A nanobody against a Raineyella MarR family regulator

The starting design is a 114-residue nanobody (VHH) that sits on a mostly helical surface of its target, a MarR family DNA-binding transcriptional regulator from Raineyella. Every structure here, and every gain, loss or tie in binding, is a computational estimate rather than a measurement.

Target: MIEQQSRPIGYWAKHLDTLINRAFEQALQDDDVTRRQWQVLSTLSWGGRSAESLHETLDAFRCDEGDSLDAAIKALEQRGWLVARDGILALTTAGETACEDLRQDVDKVRADMSRGISPEDFRIAVDTLQAMCDNLSPAHKD

Starting design: DVQLQESGGGLVQAGGSLRLSCAASGSSLHLLAVGWWRQAPGKEREFVARIEIFGFEDLADSVKGRFTISIDSAENTLALQMNRLKPEDTAVYYCFARGTREYWGQGTQVTVSS

The predicted pose of the binder on its target:
């Protein structure tokens, strides 16, 4: 009991990240879409990518969960939501529609996380976390 | 609803730098991603950079290592820092925000001379 009253910032950062990941998985469950698959859909909705570029982008946000990036790409191809052409992965029309529909589920995660939190408080929290990350970065210099 | 306004465009020599800013008016809490697109004369609009609400940042291959996207907390704006500019970066740059709906700024011209 007493130990839980003074949890440090690092506990909350890790705990929130875990909860966000679980919330994404739950929100996407009705569409049988994993978080990894959503990351691919969302990224390609901004334009087609080489597989190498997609790996560079999404491997930096590796989650401890489930399917590999390659497995996610393959699953989306099998559903007819993306194609590979001339080394570029891109969403099909069906994939673009699926991504748009899934945004409502993702917005629910955002809405739940921000419930009861003013826009100013949310901005301050994000800015504070970013500043802490900057302070601890080896490349932080100006 | 959200209205987006870009600033910071202009003329710069190759190798130079510019910083674009995008201010949002209205409620921004419903946004899931913010970013930048560009359109060069005679070309289709292309993705430049984005930040998702949960911390994910992404840049197009053509600008990786040269451009940086960030949220400027002092000005409460989305920023695009553009370094080592090339003539190929000449375009109208659009601020873009996405929630369940999509919002576009009016664009700001960036011209990079040889």
């Amino acid at each position: 009991m007493i130990e839980q009253q003074s949890r440090p910032i690092g506990y909350w950062a890790k705990h929130l990240d875990t909860l966000i990941n679980r919330a994404f998985e739950q929100a996407l469950q009705d569409d049988d879409v994993t978080r990894r698959q959503w990351q691919v859909l969302s990224t390609l909705s901004w334009g087609g990518r080489s597989a190498e570029s997609l790996h560079e982008t999404l491997d930096a946000f590796r989650c401890d969960e489930g399917d590999s990036l390659d497995a996610a790409i393959k699953a989306l191809e099998q559903r007819g939501w993306l194609v590979a052409r001339d080394g570029i992965l891109a969403l099909t029309t069906a994939g673009e529609t699926a991504c748009e529909d899934l945004r409502q589920d993702v917005d629910k995660v955002r809405a739940d996380m921000s419930r009861g939190i003013s826009p100013e408080d949310f901005r301050i929290a994000v800015d504070t976390l970013q500043a802490m990350c900057d302070n601890l970065s080896p490349a932080h210099k100006d | 609803d959200v209205q987006l306004q870009e600033s910071g465009g202009g003329l710069v020599q190759a190798g130079g730098s510019l910083r674009l800013s995008c201010a949002a008016s209205g409620s921004s809490l419903h946004l899931l991603a913010v970013g930048w697109w560009r359109q060069a004369p005679g070309k289709e609009r292309e993705f430049v950079a984005r930040i998702e609400i949960f911390g994910f940042e992404d840049l197009a291959d053509s600008v990786k290592g040269r451009f940086t996207i960030s949220i400027d907390s002092a000005e409460n704006t989305l920023a695009l820092q553009m370094n080592r500019l090339k003539p190929e970066d000449t375009a109208v740059y659009y601020c873009f925000a996405r929630g369940t709906r999509e919002y576009w700024g009016q664009g700001t011209q960036v011209t990079v001379s040889s």

Numbering runs sequentially along each chain, not by an antibody scheme. In CDR1, L29 and L32 reach target R110 and nearby residues. In CDR2, F54 rests against target I20, F24, R110 and M113, while R50, E52 and D58 make polar contacts across target S42, T43, R49 and T57. Framework residues W37 and F47 join CDR3 residues F96 and R98 around target W46. This design is the first lead.

Variant 1 combines L32R, G55W, D58A and F96L. Binder L32 lies against target R103, V106, D107 and R110, G55 grazes target F61, D58 bonds to target R49 and T57, and F96 touches target W46. Following these edits, the binder is predicted to bind far less tightly than the current lead. No reliable pose emerges, and the loss cannot be assigned to one edit.

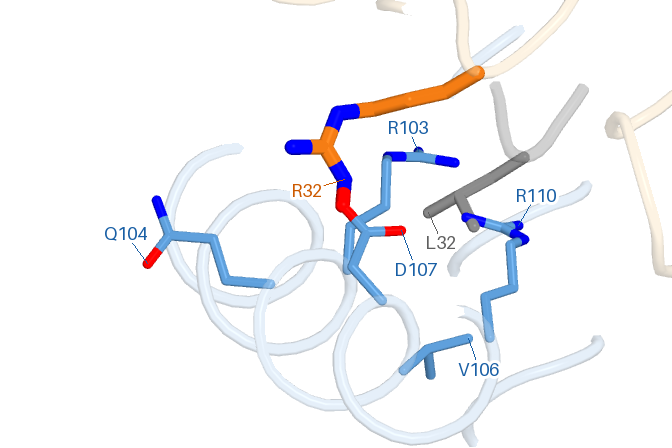
L32R near target R103, V106, D107 and R110, with the old side chain gray, the new one orange and target residues blue. In every panel, a dashed line is a polar contact in that particular model; the discussion ignores those that don't recur across predictions.

Variant 2 is L31R in CDR1, where the leucine only brushes target R110. Against the current lead, the variant is predicted to bind more weakly. R31 gains a backbone hydrogen bond to target R110 and contact with target F122, but binder L29 loses those same interactions and its contact with target P119. The loop seems to give up more than it gains.

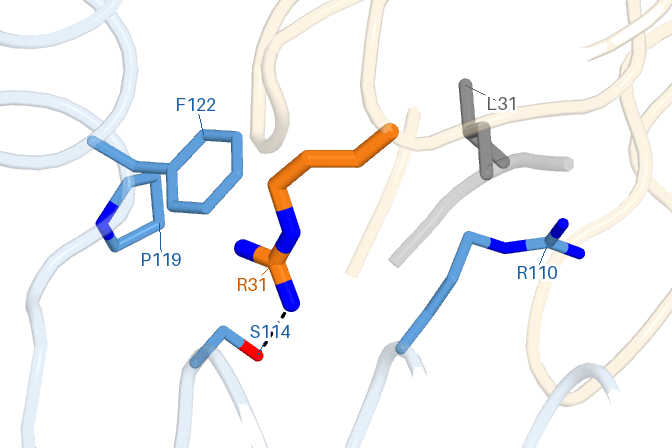
L31R with target R110, P119 and F122, the old binder laid onto the new pose.

Variant 3 is F56L in CDR2, where the ring lies across target T57, L58 and F61. If we introduce F56L, we expect much tighter binding. L56 keeps only the contact with target F61, and binder R50 loses a hydrogen bond to target S42. A smaller side chain may fit more easily, but the contacts do not explain the gain. This variant becomes the current lead.

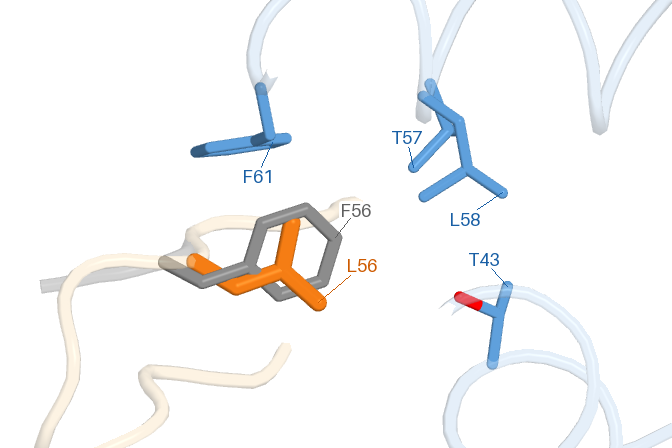
F56L beside target T43, T57, L58 and F61.

Variant 4 is L31M, at the leucine that still just skims target R110. With this edit, the binder is predicted to hold the target less tightly than the current lead. M31 makes a backbone hydrogen bond to target R110 and meets target F122, while binder L32 and A33 lose target R103 and W46, respectively. Again, local gains appear to cost contacts elsewhere in CDR1.

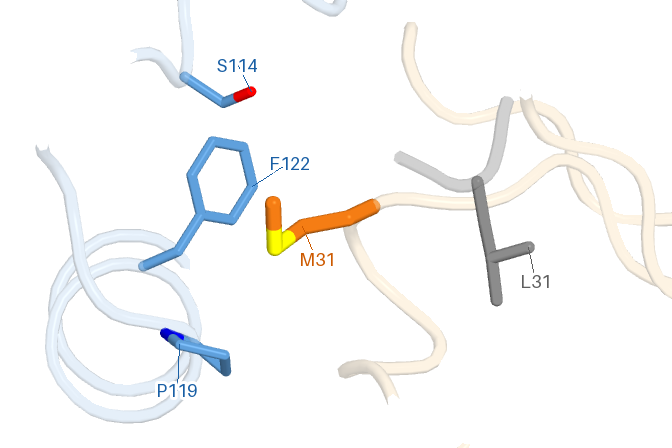
L31M with target S114, P119 and F122, the old binder superposed on the new pose.

Variant 5 is F54Y, at the CDR2 ring nestled among target I20, F24, V109, R110 and M113. Set beside the current lead, the variant is the weaker predicted binder. Y54 makes only glancing contact with target F61, R110 and M113. This largely nonpolar site probably cannot repay the cost of stripping water from a hydroxyl.

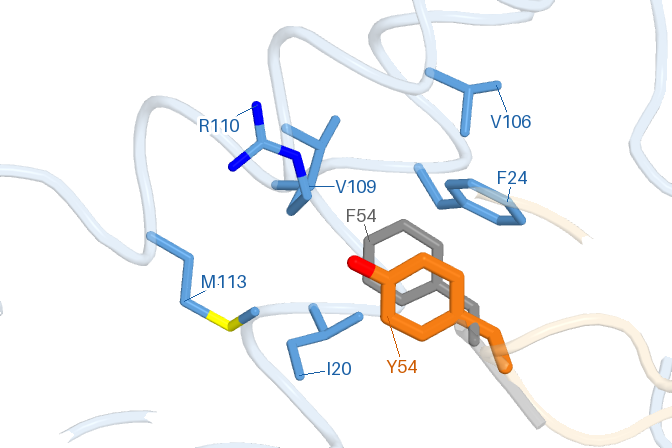
F54Y among target I20, F24, V109, R110 and M113.

Variant 6 is R50I in CDR2. The arginine hydrogen bonds to target T43 and the backbone of target S42, and leans on target T43 and W46. If we make this edit, the prediction is much looser binding. I50 retains only target W46, and other contacts rearrange. The lost hydrogen bonds likely outweigh any relief from removing a positive charge near target R49.

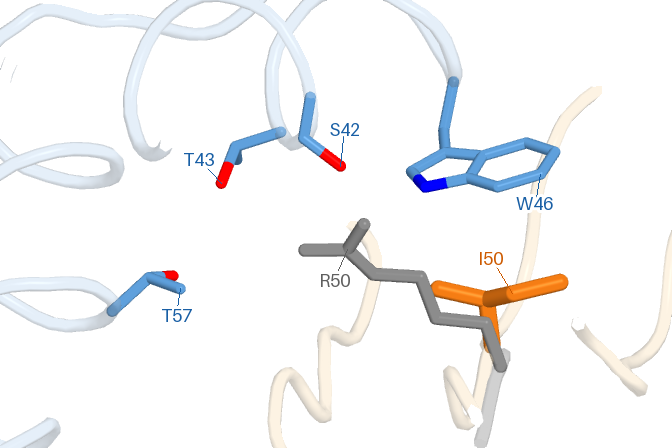
R50I beside target S42, T43, W46 and T57.

Variant 7 is D58Q, at the CDR2 aspartate that forms a salt bridge with target R49 and a hydrogen bond with target T57. Following D58Q, the binder is expected to bind far less tightly than the current lead. It cannot be placed on the target with confidence. Glutamine can hydrogen bond but has no charge, which suggests that the salt bridge is an anchor.

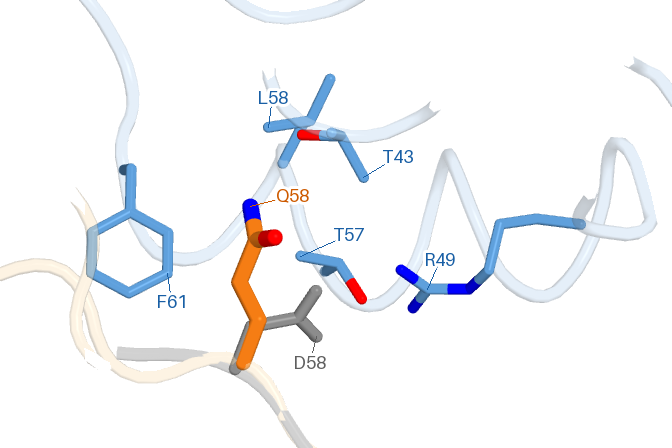
D58Q near target R49 and T57, the variant laid onto the earlier design's pose.

Variant 8 is T100D in CDR3, where the threonine rests on target D107. Compared with the current lead, the variant has weaker computed binding. D100 finds no stable partner, plausibly because it and target D107 repel each other.

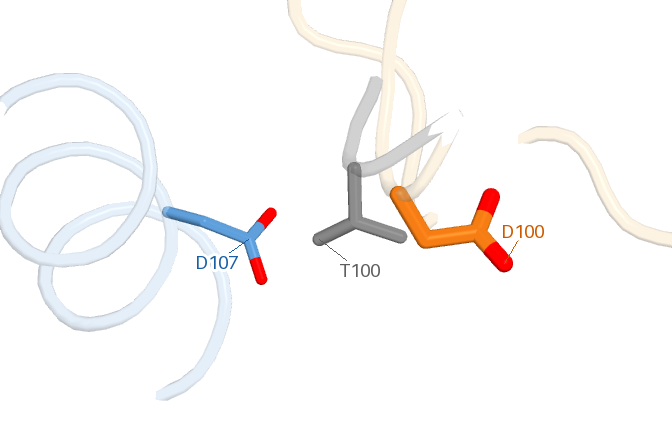
T100D with target D107.

Variant 9 combines H30N, A33P, D58E and T100R. Binder H30, A33 and T100 touch target R110, W46 and D107, respectively, and D58 bonds to target R49 and T57. If we introduce all four, we expect looser binding. E58 preserves the aspartate's interactions, but N30 and P33 scarcely reach the target and R100 has no lasting contact. Among other shifts, binder F54 loses target I20. The cost may lie outside position 58, though no edit is isolated.

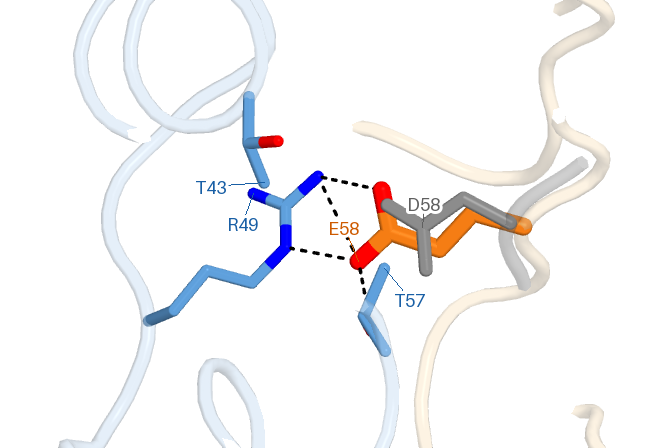
D58E beside target T43, R49 and T57.

Variant 10 combines L32Y, R50H, G55L and T100Y. Binder L32 touches target R103, R50 engages target S42, T43 and W46, G55 grazes target F61, and T100 meets target D107. After these edits, the binder is predicted to bind far less tightly than the current lead. There is no dependable pose to inspect. Losing R50 is a plausible cause given variant 6, but the three enlarged side chains could also contribute.

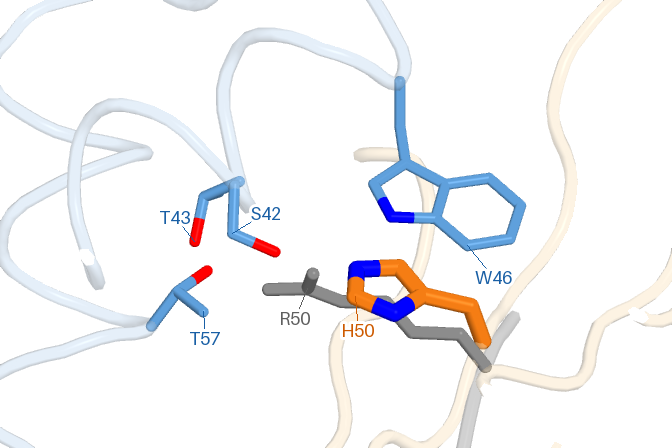
R50H near target S42, T43, W46 and T57.

Variant 11 combines H30L, I53F, L56P and D58E. Binder H30 touches target R110, I53 touches target R110 and F122, L56 meets target F61, and D58 bonds to target R49 and T57. Against the current lead, the variant is predicted to bind more tightly. L30 now lies on target F122, R123 and V126, F53 adds target M113, P56 spans target T57, L58 and F61, and E58 keeps the aspartate's bonds. Binder L31 engages target R110 and F122, while binder L32 and A33 lose their packing. Broader hydrophobic coverage around target F122 may help, but no single edit can take the credit. All four carry forward in the new lead.

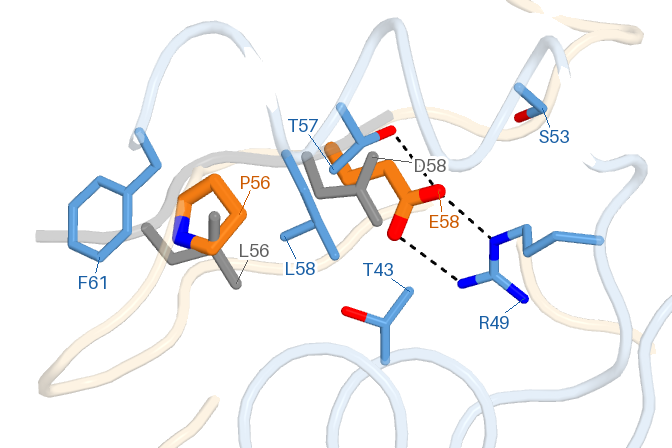
D58E and L56P with target R49, T57, L58 and F61.

Variant 12 repeats L31M, now that the leucine has a backbone hydrogen bond to target R110 and rests on target F122. If we introduce it here, predicted binding holds about steady. M31 keeps both interactions, so in this setting, unlike in variant 4, the two nonpolar side chains seem interchangeable. The current lead keeps L31.

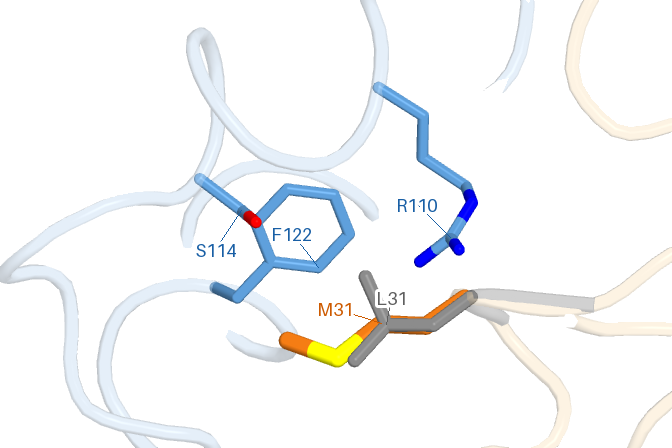
L31M beside target R110, S114 and F122.

Variant 13 is A33D in CDR1, where the alanine now only brushes target W46. Following A33D, the binder is predicted to bind more tightly than the current lead. D33 forms a salt bridge with target R110, while binder F54 gains target V106 and binder R98 gains target W46. The likely benefit is that a nearly idle position now pairs with a positive charge. D33 carries forward in the new lead.

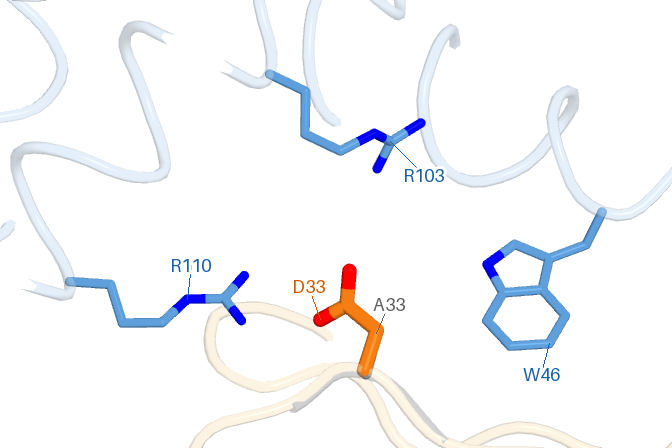
A33D near target W46, R103 and R110.

Variant 14 is E52F, at the CDR2 glutamate that hydrogen bonds to target S42 and W46. Relative to the current lead, the variant has much weaker modelled binding. F52 touches both residues without those bonds, and binder F54 loses target V106. Nonpolar bulk appears to be a poor substitute for polar pairing here.

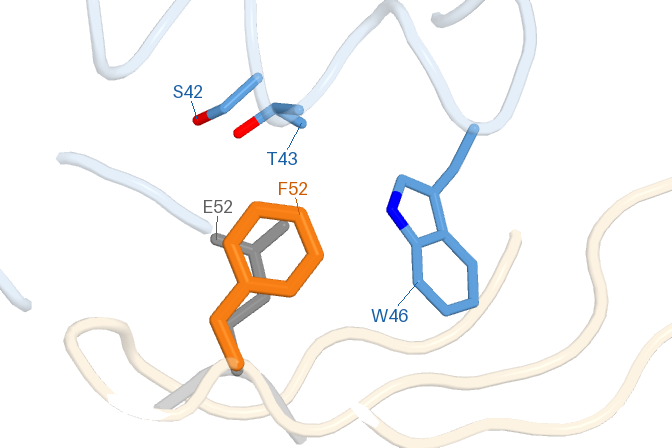
E52F beside target S42, T43 and W46.

Variant 15 repeats R50I, with the arginine now hydrogen bonded to target T43 and lying against target T43 and W46. If we put it into the current lead, we expect far looser binding. I50 again keeps only target W46, and binder E58 switches its hydrogen bond from target T57 to T43. The same result in two backgrounds suggests a need for arginine's reach and hydrogen bonding.

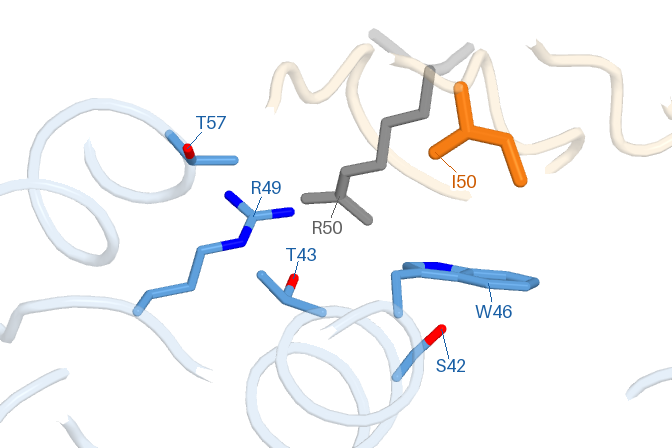
R50I with target T43, W46, R49 and T57.

Variant 16 is L30A, at the CDR1 leucine covering target F122, R123 and V126. With this edit, the binder is predicted to bind less tightly than the current lead. A30 only grazes target F122, probably because a methyl group is too short to cover the patch. This supports a contribution from L30 itself.

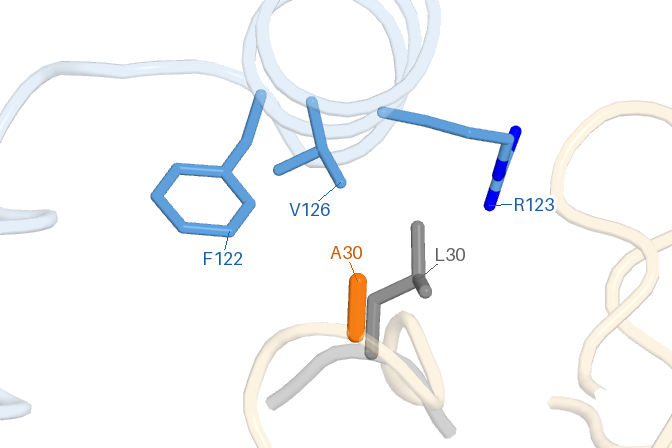
L30A beside target F122, R123 and V126.

The best design overall is variant 13, which differs from the start by H30L, A33D, I53F, F56P and D58E. Its interface is confidently modelled, and it is predicted to bind far more tightly than the starting design.

Final design: DVQLQESGGGLVQAGGSLRLSCAASGSSLLLLDVGWWRQAPGKEREFVARIEFFGPEELADSVKGRFTISIDSAENTLALQMNRLKPEDTAVYYCFARGTREYWGQGTQVTVSS

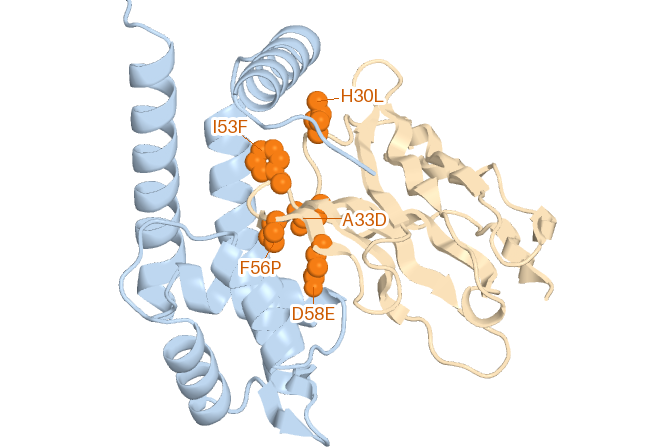
The whole final complex, with the target pale blue, the binder pale orange and side chains that differ from the start as orange spheres.

For this target, the predictions favor a polar core in CDR2: arginine at 50 for target T43, glutamate at 52 for target S42 and W46, and an acidic side chain at 58 for target R49 and T57. Aspartate at 33 adds a salt bridge to target R110. They also favor hydrophobic cover, with phenylalanine at 54 against target I20, F24 and M113, and leucine at 30 over target F122 and V126. Leucine is preferred to phenylalanine at 56, while binder P56 and F53 have support only as part of a combination. Binder W37, F47 and F96 surround target W46 in both the starting and final designs, though none is tested alone.

The predictions argue against neutralizing binder position 58, trading the hydrogen bonds at 50 or 52 for nonpolar packing, adding a hydroxyl at 54, trimming 30 to alanine, or placing an acid at 100 opposite target D107. They also favor keeping L31, since new contacts made by its replacements can come at the expense of neighboring CDR1 residues.